# Supplementary Note: Sequential Mutation of an Antibody Fv Against an ANTAR Domain-Containing Protein

The target was an ANTAR domain-containing protein from Mycobacteriaceae, possibly represented here by a single domain.

Target sequence: MTQVDRRADPDSRRVIDLAIGILMGLRGCSEGEAFDDLVDAVHETGIGPAGLAAALTHVVGGKGERVAHQSEVIRVWGHLLTTRSGLRDRDHLN

Starting antibody Fv, heavy and light variable domains: VH: EVQLVESGGGLVQPGGSLRLSCAASGFTDNKYEIHWVRQAPGKGLEWVASIRLFGRRTSYADSVKGRFTISADTSKNTAYLQMNSLRAEDTAVYYCARGANEDFIPTWDFAYWGQGTLVTVSS VL: DIQMTQSPSSLSASVGDRVTITCRASQSIGNEFAWYQQKPGKAPKLLIYSASSLQSGVPSRFSGSRSGTDFTLTISSLQPEDFATYYCQQFGHRSRIWTFGQGTKVEIK

Predicted starting complex, target first:
Amino acid sequence: MTQVDRRADPDSRRVIDLAIGILMGLRGCSEGEAFDDLVDAVHETGIGPAGLAAALTHVVGGKGERVAHQSEVIRVWGHLLTTRSGLRDRDHLN
Amino acid sequence: EVQLVESGGGLVQPGGSLRLSCAASGFTDNKYEIHWVRQAPGKGLEWVASIRLFGRRTSYADSVKGRFTISADTSKNTAYLQMNSLRAEDTAVYYCARGANEDFIPTWDFAYWGQGTLVTVSS
Amino acid sequence: DIQMTQSPSSLSASVGDRVTITCRASQSIGNEFAWYQQKPGKAPKLLIYSASSLQSGVPSRFSGSRSGTDFTLTISSLQPEDFATYYCQQFGHRSRIWTFGQGTKVEIK
């Protein structure tokens, strides 16, 4: 029996690893726990891992631009991203 | 060649305990979930428990909560199902299964299955 | 909890027949859904993942579709080796609970 990877993209790996690092920082958790969080979010949202990881990276590192999947990232992780002034203003606009 | 192998099945009395093992070999990834699925004689499939080997995320069917504990030894690519307070209705073939990968993330359909191990709970 | 209602519970068909098995979820599950085949004495085998995607190595006579919460497995031309029991499955994206349908036994006349 041969193992099948249904989709493998080297650029996806880098983006996913970056998102895992972000979640480790936001939650104060281990790499395994951050990985669990990302996997659960992929299944909960139906958004592919690379797309969701890229969206999280943009929300954390960028300001003022709307990106694909931004509302889903805020729905899933907004409670971790919230400072009283910054992220709350973005949440109220949508 | 990829393979899942269950072991540890056998005959046990009601109220007894048994530990099942699911050894994974030949897979190129280490961030997957192992699932236990059981099938009572002449009956359908019933999901029992899941664990993600890399993380600590576990899930249990209501029928086994508090009696069964799933665990893993990632250095051996092995998951375990500790079954306590066994009942006659726990009699079944126990399969382990795992998903495939999509963009390095485990999927939750069961792409790979072991051969099963029989657990019989009888006086 | 999400219930999966699978029908029929059994059927008899001839080689060459088109066979359709249905499964209905009690609530919306999107495409978090799979079909399995199980032959007597063997482990289940994945046929269809994500409601409609054919697993590697599965013959093209098998297909899956979704309309809302209704899921269908179709065998376009039944073969002798297709004698088996078929199970649908949802995998809960919010609850981490996996639920199988009760199964459909397909007998070859």

All structures and binding outcomes described below are computed predictions derived from modeled complexes of target and binder; none was measured. Residues are numbered sequentially along each chain shown, not by an antibody numbering scheme.

## Step 1. Heavy K31E/G55K

Heavy K31E/G55K, when placed in the starting design, which served as the first running best, was predicted to shift binding unfavorably. K31, in CDR-H1, had formed a salt bridge with target E31 and rested against target F35, although it also sat near the like-charged target R13. G55, in CDR-H2, had made only slight contact with target G32 and D36. The variant could not be placed reliably on the target, so no new contacts could be assigned. A plausible reason is that glutamate at heavy 31 set a negative charge opposite target E31, where a positive one had been. The mutations were not separated, and the starting design was retained.

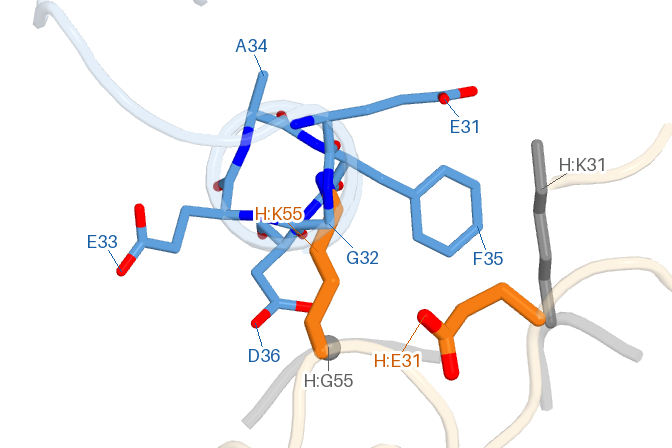
Close-up of heavy K31E/G55K laid onto the earlier design's pose, with the old side chains in gray, the new ones in orange and target residues E31, G32, E33, A34, F35 and D36 in blue. Here and below, any dashes link polar atoms that lie close in one sampled model; only those that persist from model to model count as bonds in the text.

## Step 2. Heavy K31T/R52H

Predicted binding outlook for heavy K31T/R52H: likely negative. The running best used K31 as described in step 1, while R52, in CDR-H2, lay across target F35, D36 and V39, formed salt bridges with target D36 and D40, and hydrogen-bonded through its side chain to the backbone of D36. Again the model gave no dependable placement for the variant. Threonine carries no charge and histidine is a weaker, often neutral base, so the likely cause was a loss of positive charge facing target acids. How much each mutation contributed is unknown. The running best did not change.

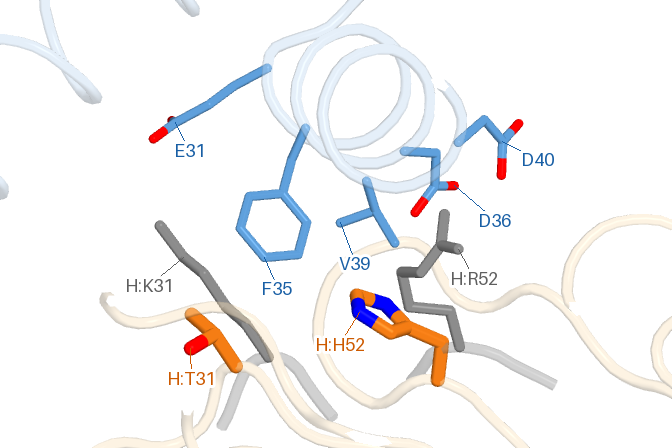
Close-up of heavy K31T/R52H with target residues E31, F35, D36, V39 and D40.

## Step 3. Light R96K

Light R96K was predicted to leave the binder about as good as before. R96, in CDR-L3, had only brushed target D40; K96 was modeled in a salt bridge with it. Elsewhere, heavy V2 gained contact with target T2, heavy E102 with target R7, and light H93 with target H43, while light R94 no longer sat close to the like-charged target R75. Both side chains are positively charged, which may be why the exchange mattered so little, even with a salt bridge added. The mutation was not carried forward.

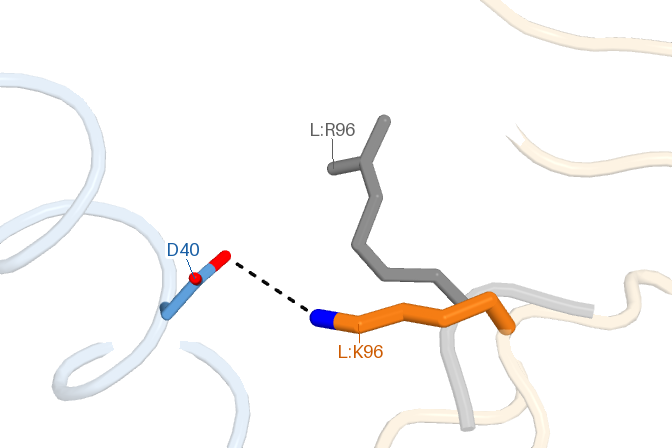
Close-up of light R96K with target residue D40.

## Step 4. Light F33L

The light F33L variant's grip on the target was predicted to be neither appreciably tighter nor looser than before. Position 33, in CDR-L1, had no lasting target contact as phenylalanine and none as leucine. The one listed change lay elsewhere: the backbone-to-backbone hydrogen bond between heavy D103 and target R7 was absent. Exchanging one hydrophobic residue for another away from the target would be expected to have little direct effect. The running best stayed in place.

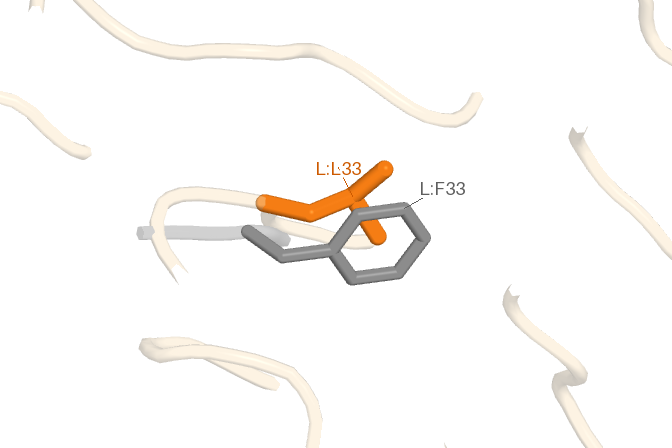
Close-up of light F33L, with no target residue close enough to be drawn.

## Step 5. Heavy D109E

Within the binder, the heavy D109E change was predicted not to alter affinity for the target appreciably. D109, in CDR-H3, formed a salt bridge with target R6, and E109 kept it. Light H93 came to rest on target H43, whereas heavy V2 lost its contacts with target M1 and Q3, including a backbone-to-backbone hydrogen bond with M1. Glutamate is one methylene longer but has the same charge, which probably accounts for the similar result. Aspartate remained in the running best.

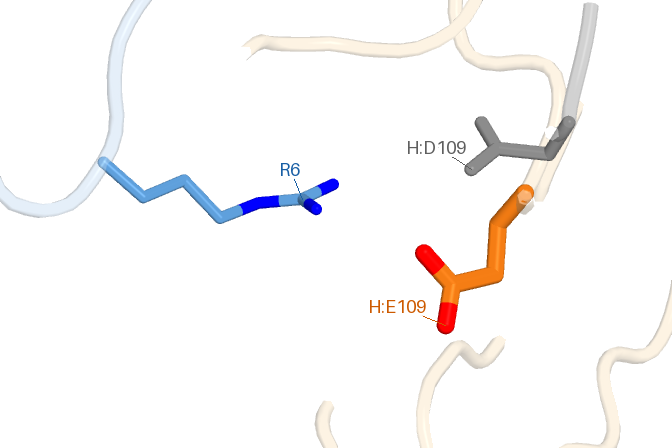
Close-up of heavy D109E with target residue R6.

## Step 6. Heavy G55T/Light H93F

Flag on heavy G55T/light H93F: possible affinity gain, by prediction. In CDR-H2, G55 had only skimmed target G32 and D36, and T55 now sat firmly against both. In CDR-L3, H93 had similarly grazed target H43 and E44, and F93 packed against them. The heavy chain's contacts with the target's N-terminal stretch also shifted: V2 moved from M1 and Q3 to V4, N101 gained a backbone-to-backbone hydrogen bond with V4, and E102 reached R7. Added side-chain bulk at two thinly filled places may explain the gain, though the contribution of each mutation was not resolved. Both entered the running best.

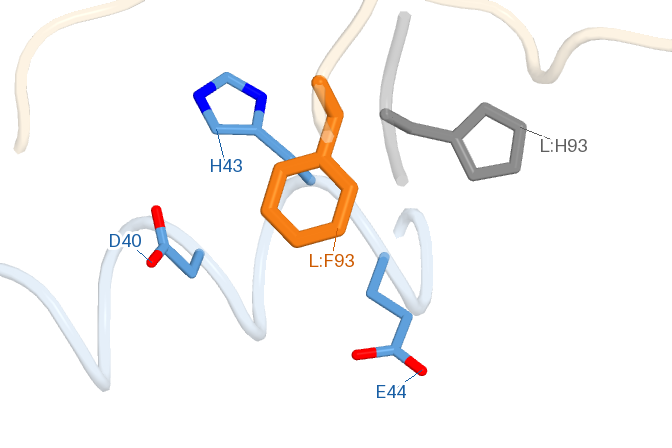
Close-up of light H93F with target residues D40, H43 and E44.

## Step 7. Heavy T107L/A111E

Heavy T107L/A111E, when placed in the running best, was predicted to shift binding favorably. Both positions are in CDR-H3, and both had made only slight contact with target R6. L107 lightly touched target R6 and H43, and E111 lightly touched target V4 and R6. Nearby, P106 gained packing against target V39 and a hydrogen bond from its backbone to H43, while A100 lost contact with R6 and N101 lost its contacts with V4 and D5. Glutamate's negative charge near R6 may have helped, but the pair was tested only together and the direct contacts were modest. Both mutations were carried forward.

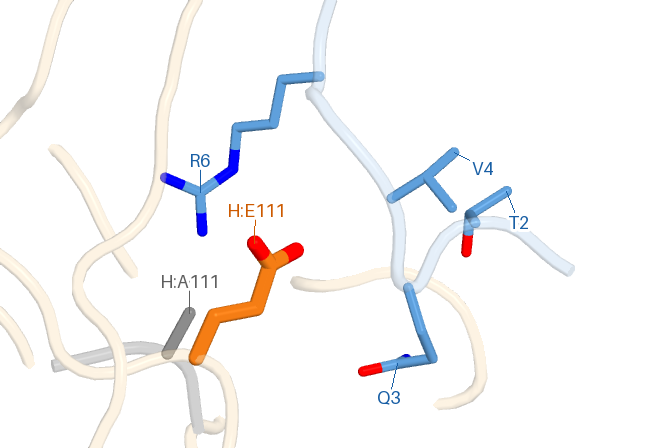
Close-up of heavy A111E with target residues T2, Q3, V4 and R6.

## Step 8. Heavy F27Y

Predicted binding outlook for heavy F27Y: likely negative. F27, in CDR-H1, had no lasting target contact in the running best, whereas Y27 rested against target V4. N101 also regained contacts with target V4 and D5, and E102 met R7. Against these gains, D103 lost its backbone-to-backbone hydrogen bond with target R7, and both heavy D109 and light Q55 lost their polar contacts with R6. Losing the D109 salt bridge may have outweighed the new packing, although the contacts do not show why one added hydroxyl would cause it. F27 was kept.

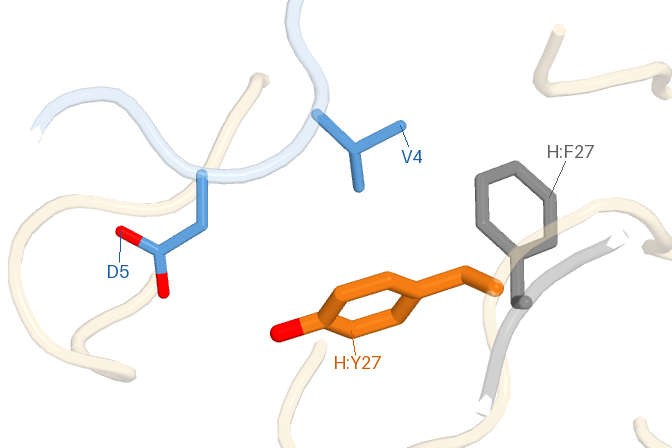
Close-up of heavy F27Y with target residues V4 and D5.

## Step 9. Heavy Y112K/Light F91Y

Heavy Y112K/light F91Y was predicted to leave the binder a weaker binder. Y112, in CDR-H3, had used its side chain to hydrogen-bond to the backbone of target Q3, and K112 held no lasting contact. F91, in CDR-L3, had packed against target H43, and Y91 did not. New contacts from heavy N101 to target D5 and from heavy W108 to H43 evidently did not compensate. The loss of both direct contacts is a reasonable explanation, but it cannot be divided between the mutations. Neither was adopted.

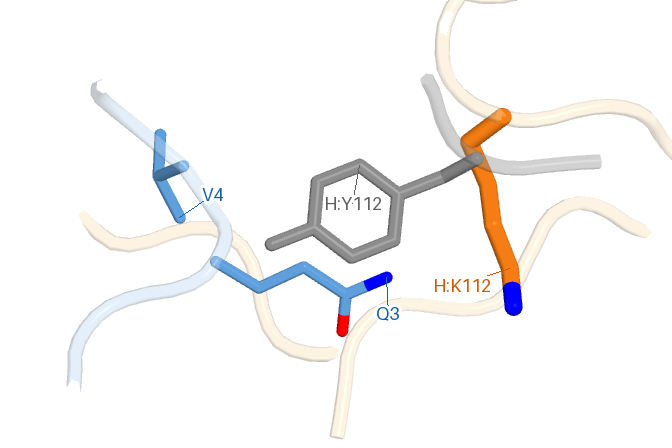
Close-up of heavy Y112K with target residues Q3 and V4.

## Step 10. Heavy A100W/L107S

The heavy A100W/L107S variant's grip on the target was predicted to be much looser than before. In the running best, these CDR-H3 residues made only light contacts, A100 with target R6 and L107 with R6 and H43. The variant had no trustworthy placement from which to read new ones. Tryptophan is far larger than alanine and may not have fitted beside the target's N-terminal stretch. Serine also removed leucine's hydrophobic bulk, so the source of the loss remains open. The running best was unchanged.

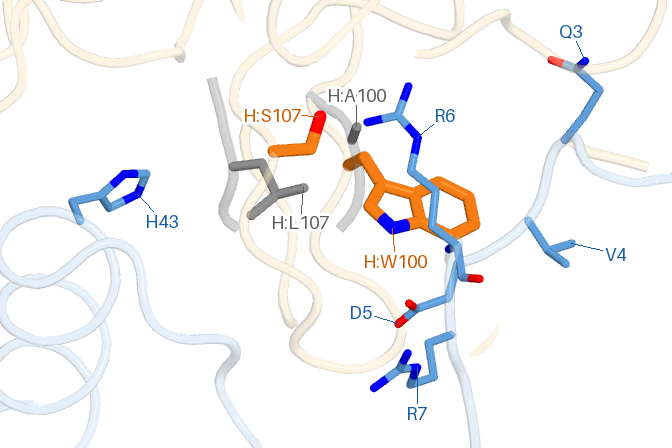
Close-up of heavy A100W/L107S laid onto the earlier design's pose, with target residues Q3, V4, D5, R6, R7 and H43.

## Step 11. Heavy R52K/N101I

Within the binder, the heavy R52K/N101I change was predicted to decrease affinity for the target greatly. R52 had packed against target F35 and V39 while forming a salt bridge with D36. N101, in CDR-H3, had joined target R6 through a backbone-to-backbone hydrogen bond. The model did not settle on a pose for the variant. Lysine keeps the positive charge but lacks arginine's broad, flat head group, so it may have served less well for combined packing and charge pairing. The isoleucine could equally have contributed. Both original residues were kept.

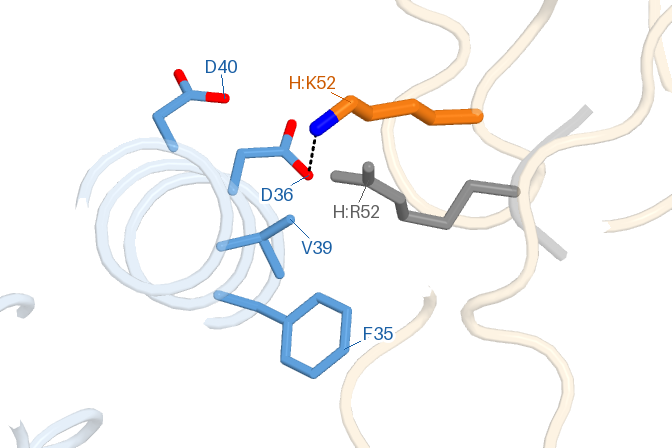
Close-up of heavy R52K with target residues F35, D36, V39 and D40.

## Step 12. Heavy L107H/D109E

Flag on heavy L107H/D109E: possible large affinity loss, by prediction. L107 had touched target R6 and H43 lightly, and D109 had held its salt bridge with R6. The variant's position on the target was too uncertain to show what replaced them. Since D109E alone had made little difference in an earlier background, suspicion falls on the polar histidine at 107, or on the combination. Even so, the light contacts of L107 do not explain so large a drop. The running best stood.

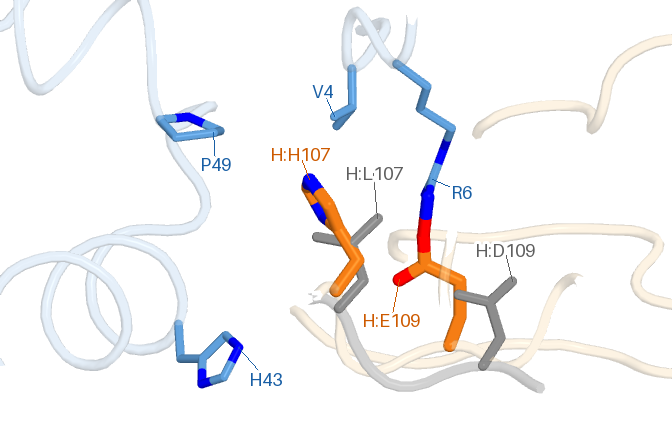
Close-up of heavy L107H/D109E with target residues V4, R6, H43 and P49.

## Step 13. Heavy F54L/R57N

Heavy F54L/R57N, when placed in the running best, was predicted to shift binding strongly against the target. Both residues are in CDR-H2: F54 packed against target E31 and F35, and R57 formed a salt bridge with D40. No secure pose emerged for the variant. Leucine lacks the aromatic ring, and asparagine lacks the charge needed to pair with D40, so either loss could have contributed. F54 and R57 were retained.

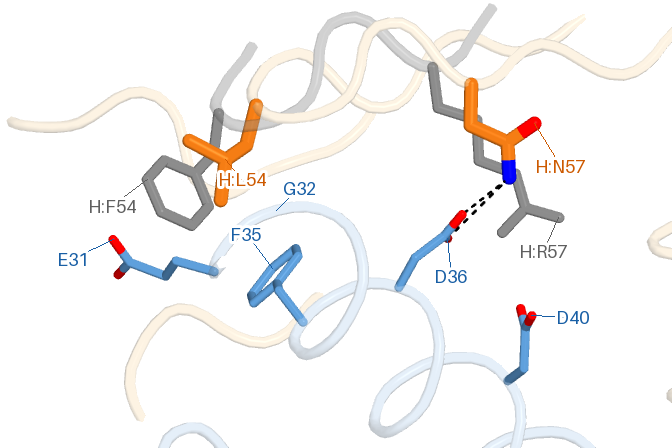
Close-up of heavy F54L/R57N with target residues E31, G32, F35, D36 and D40.

## Step 14. Light E32K

Predicted binding outlook for light E32K: likely positive. E32, in CDR-L1, had packed against target H43 and hydrogen-bonded to it. K32 kept the packing, and its side chain hydrogen-bonded to the backbone of both H43 and E44. Elsewhere, heavy R98 gained a salt bridge with target D5 and E102 contacted R7, while heavy D103 lost a backbone hydrogen bond to D5 and D29 came near that like-charged residue. Replacing a negative charge with a positive one near acidic E44 probably helped. As the only mutation in this step, E32K can be credited with the gain, and it joined the running best.

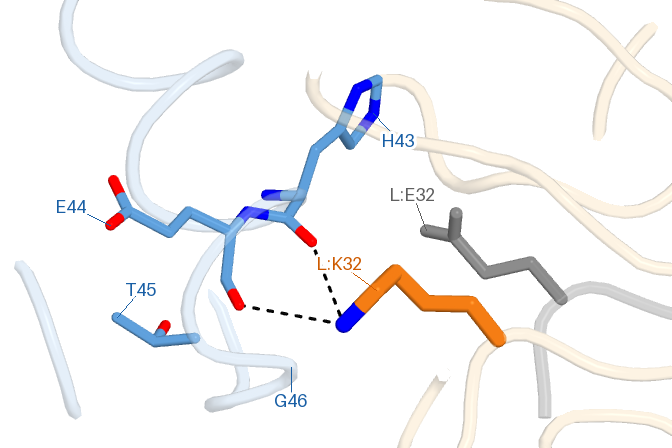
Close-up of light E32K with target residues H43, E44, T45 and G46.

## Step 15. Heavy K31W/Light N31Y

Heavy K31W/light N31Y was predicted to leave the binder a weaker binder. Heavy K31 had packed against target F35, and W31 covered both F35 and R13. Light N31, in CDR-L1, had used its side chain to hydrogen-bond to the backbone of target G46, and Y31 made no lasting contact. Heavy F104 gained packing on target I16 and F35, and light F93 on D40, but heavy L107 lost its backbone hydrogen bond to H43 and W108 its contact with G46. The lost polar contacts may have outweighed the added aromatic packing. Neither mutation was kept.

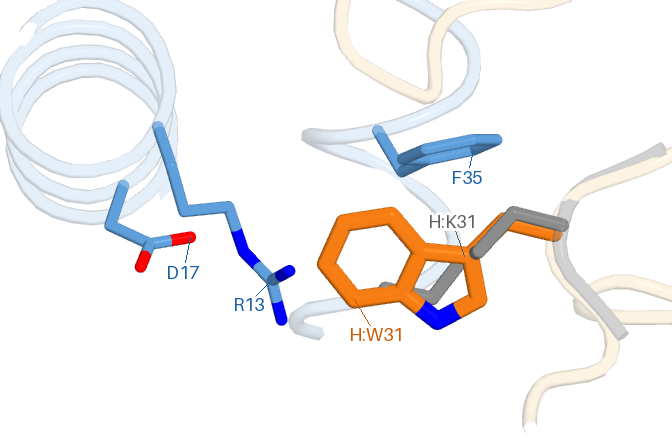
Close-up of heavy K31W with target residues R13, D17 and F35.

## Final design

The overall best was the design from step 14, which carried heavy G55T, T107L and A111E with light E32K and H93F. It was predicted to bind far better than the starting design.

Final sequence: VH: EVQLVESGGGLVQPGGSLRLSCAASGFTDNKYEIHWVRQAPGKGLEWVASIRLFTRRTSYADSVKGRFTISADTSKNTAYLQMNSLRAEDTAVYYCARGANEDFIPLWDFEYWGQGTLVTVSS VL: DIQMTQSPSSLSASVGDRVTITCRASQSIGNKFAWYQQKPGKAPKLLIYSASSLQSGVPSRFSGSRSGTDFTLTISSLQPEDFATYYCQQFGFRSRIWTFGQGTKVEIK

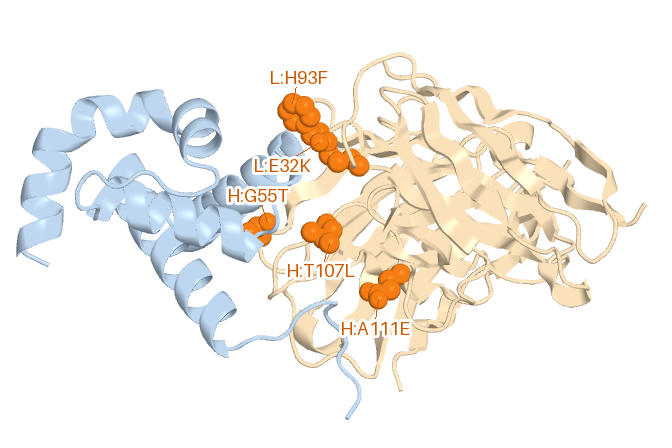
The whole final complex, with the target in pale blue, the binder in pale orange and the side chains that differ from the start shown as orange spheres.

## What this target wants from a binder

The predictions favored a positively charged and aromatic heavy-chain surface against the target's helical residues E31, F35, D36, V39 and D40. Arginine at heavy 52 and 57 and phenylalanine at 54 supplied it, and every replacement tried there lost, though always alongside another mutation. Lysine at heavy 31 likewise outlasted glutamate, threonine and tryptophan, each also tested in a pair. Threonine at heavy 55 suited a spot that glycine left thinly filled.

Around target H43 and E44, lysine at light 32 had the clearest support, having been tested alone. Phenylalanine at light 93 arrived with heavy G55T, so its share is uncertain. Phenylalanine at light 91 and asparagine at light 31 are best kept, with the same reservation.

Near target R6, an acid at heavy 109 was favored; aspartate and glutamate were equivalent when exchanged alone. Leucine at heavy 107 and glutamate at 111 gained together, while serine or histidine at 107 appeared only in losing pairs. Phenylalanine at heavy 27 was preferred to tyrosine in a direct test. Light 33 and 96 tolerated conservative exchanges.

The main things to avoid were removing positive charge opposite the target's acids, trimming the aromatic CDR-H2 contact and, more tentatively, forcing a very large side chain into heavy 100.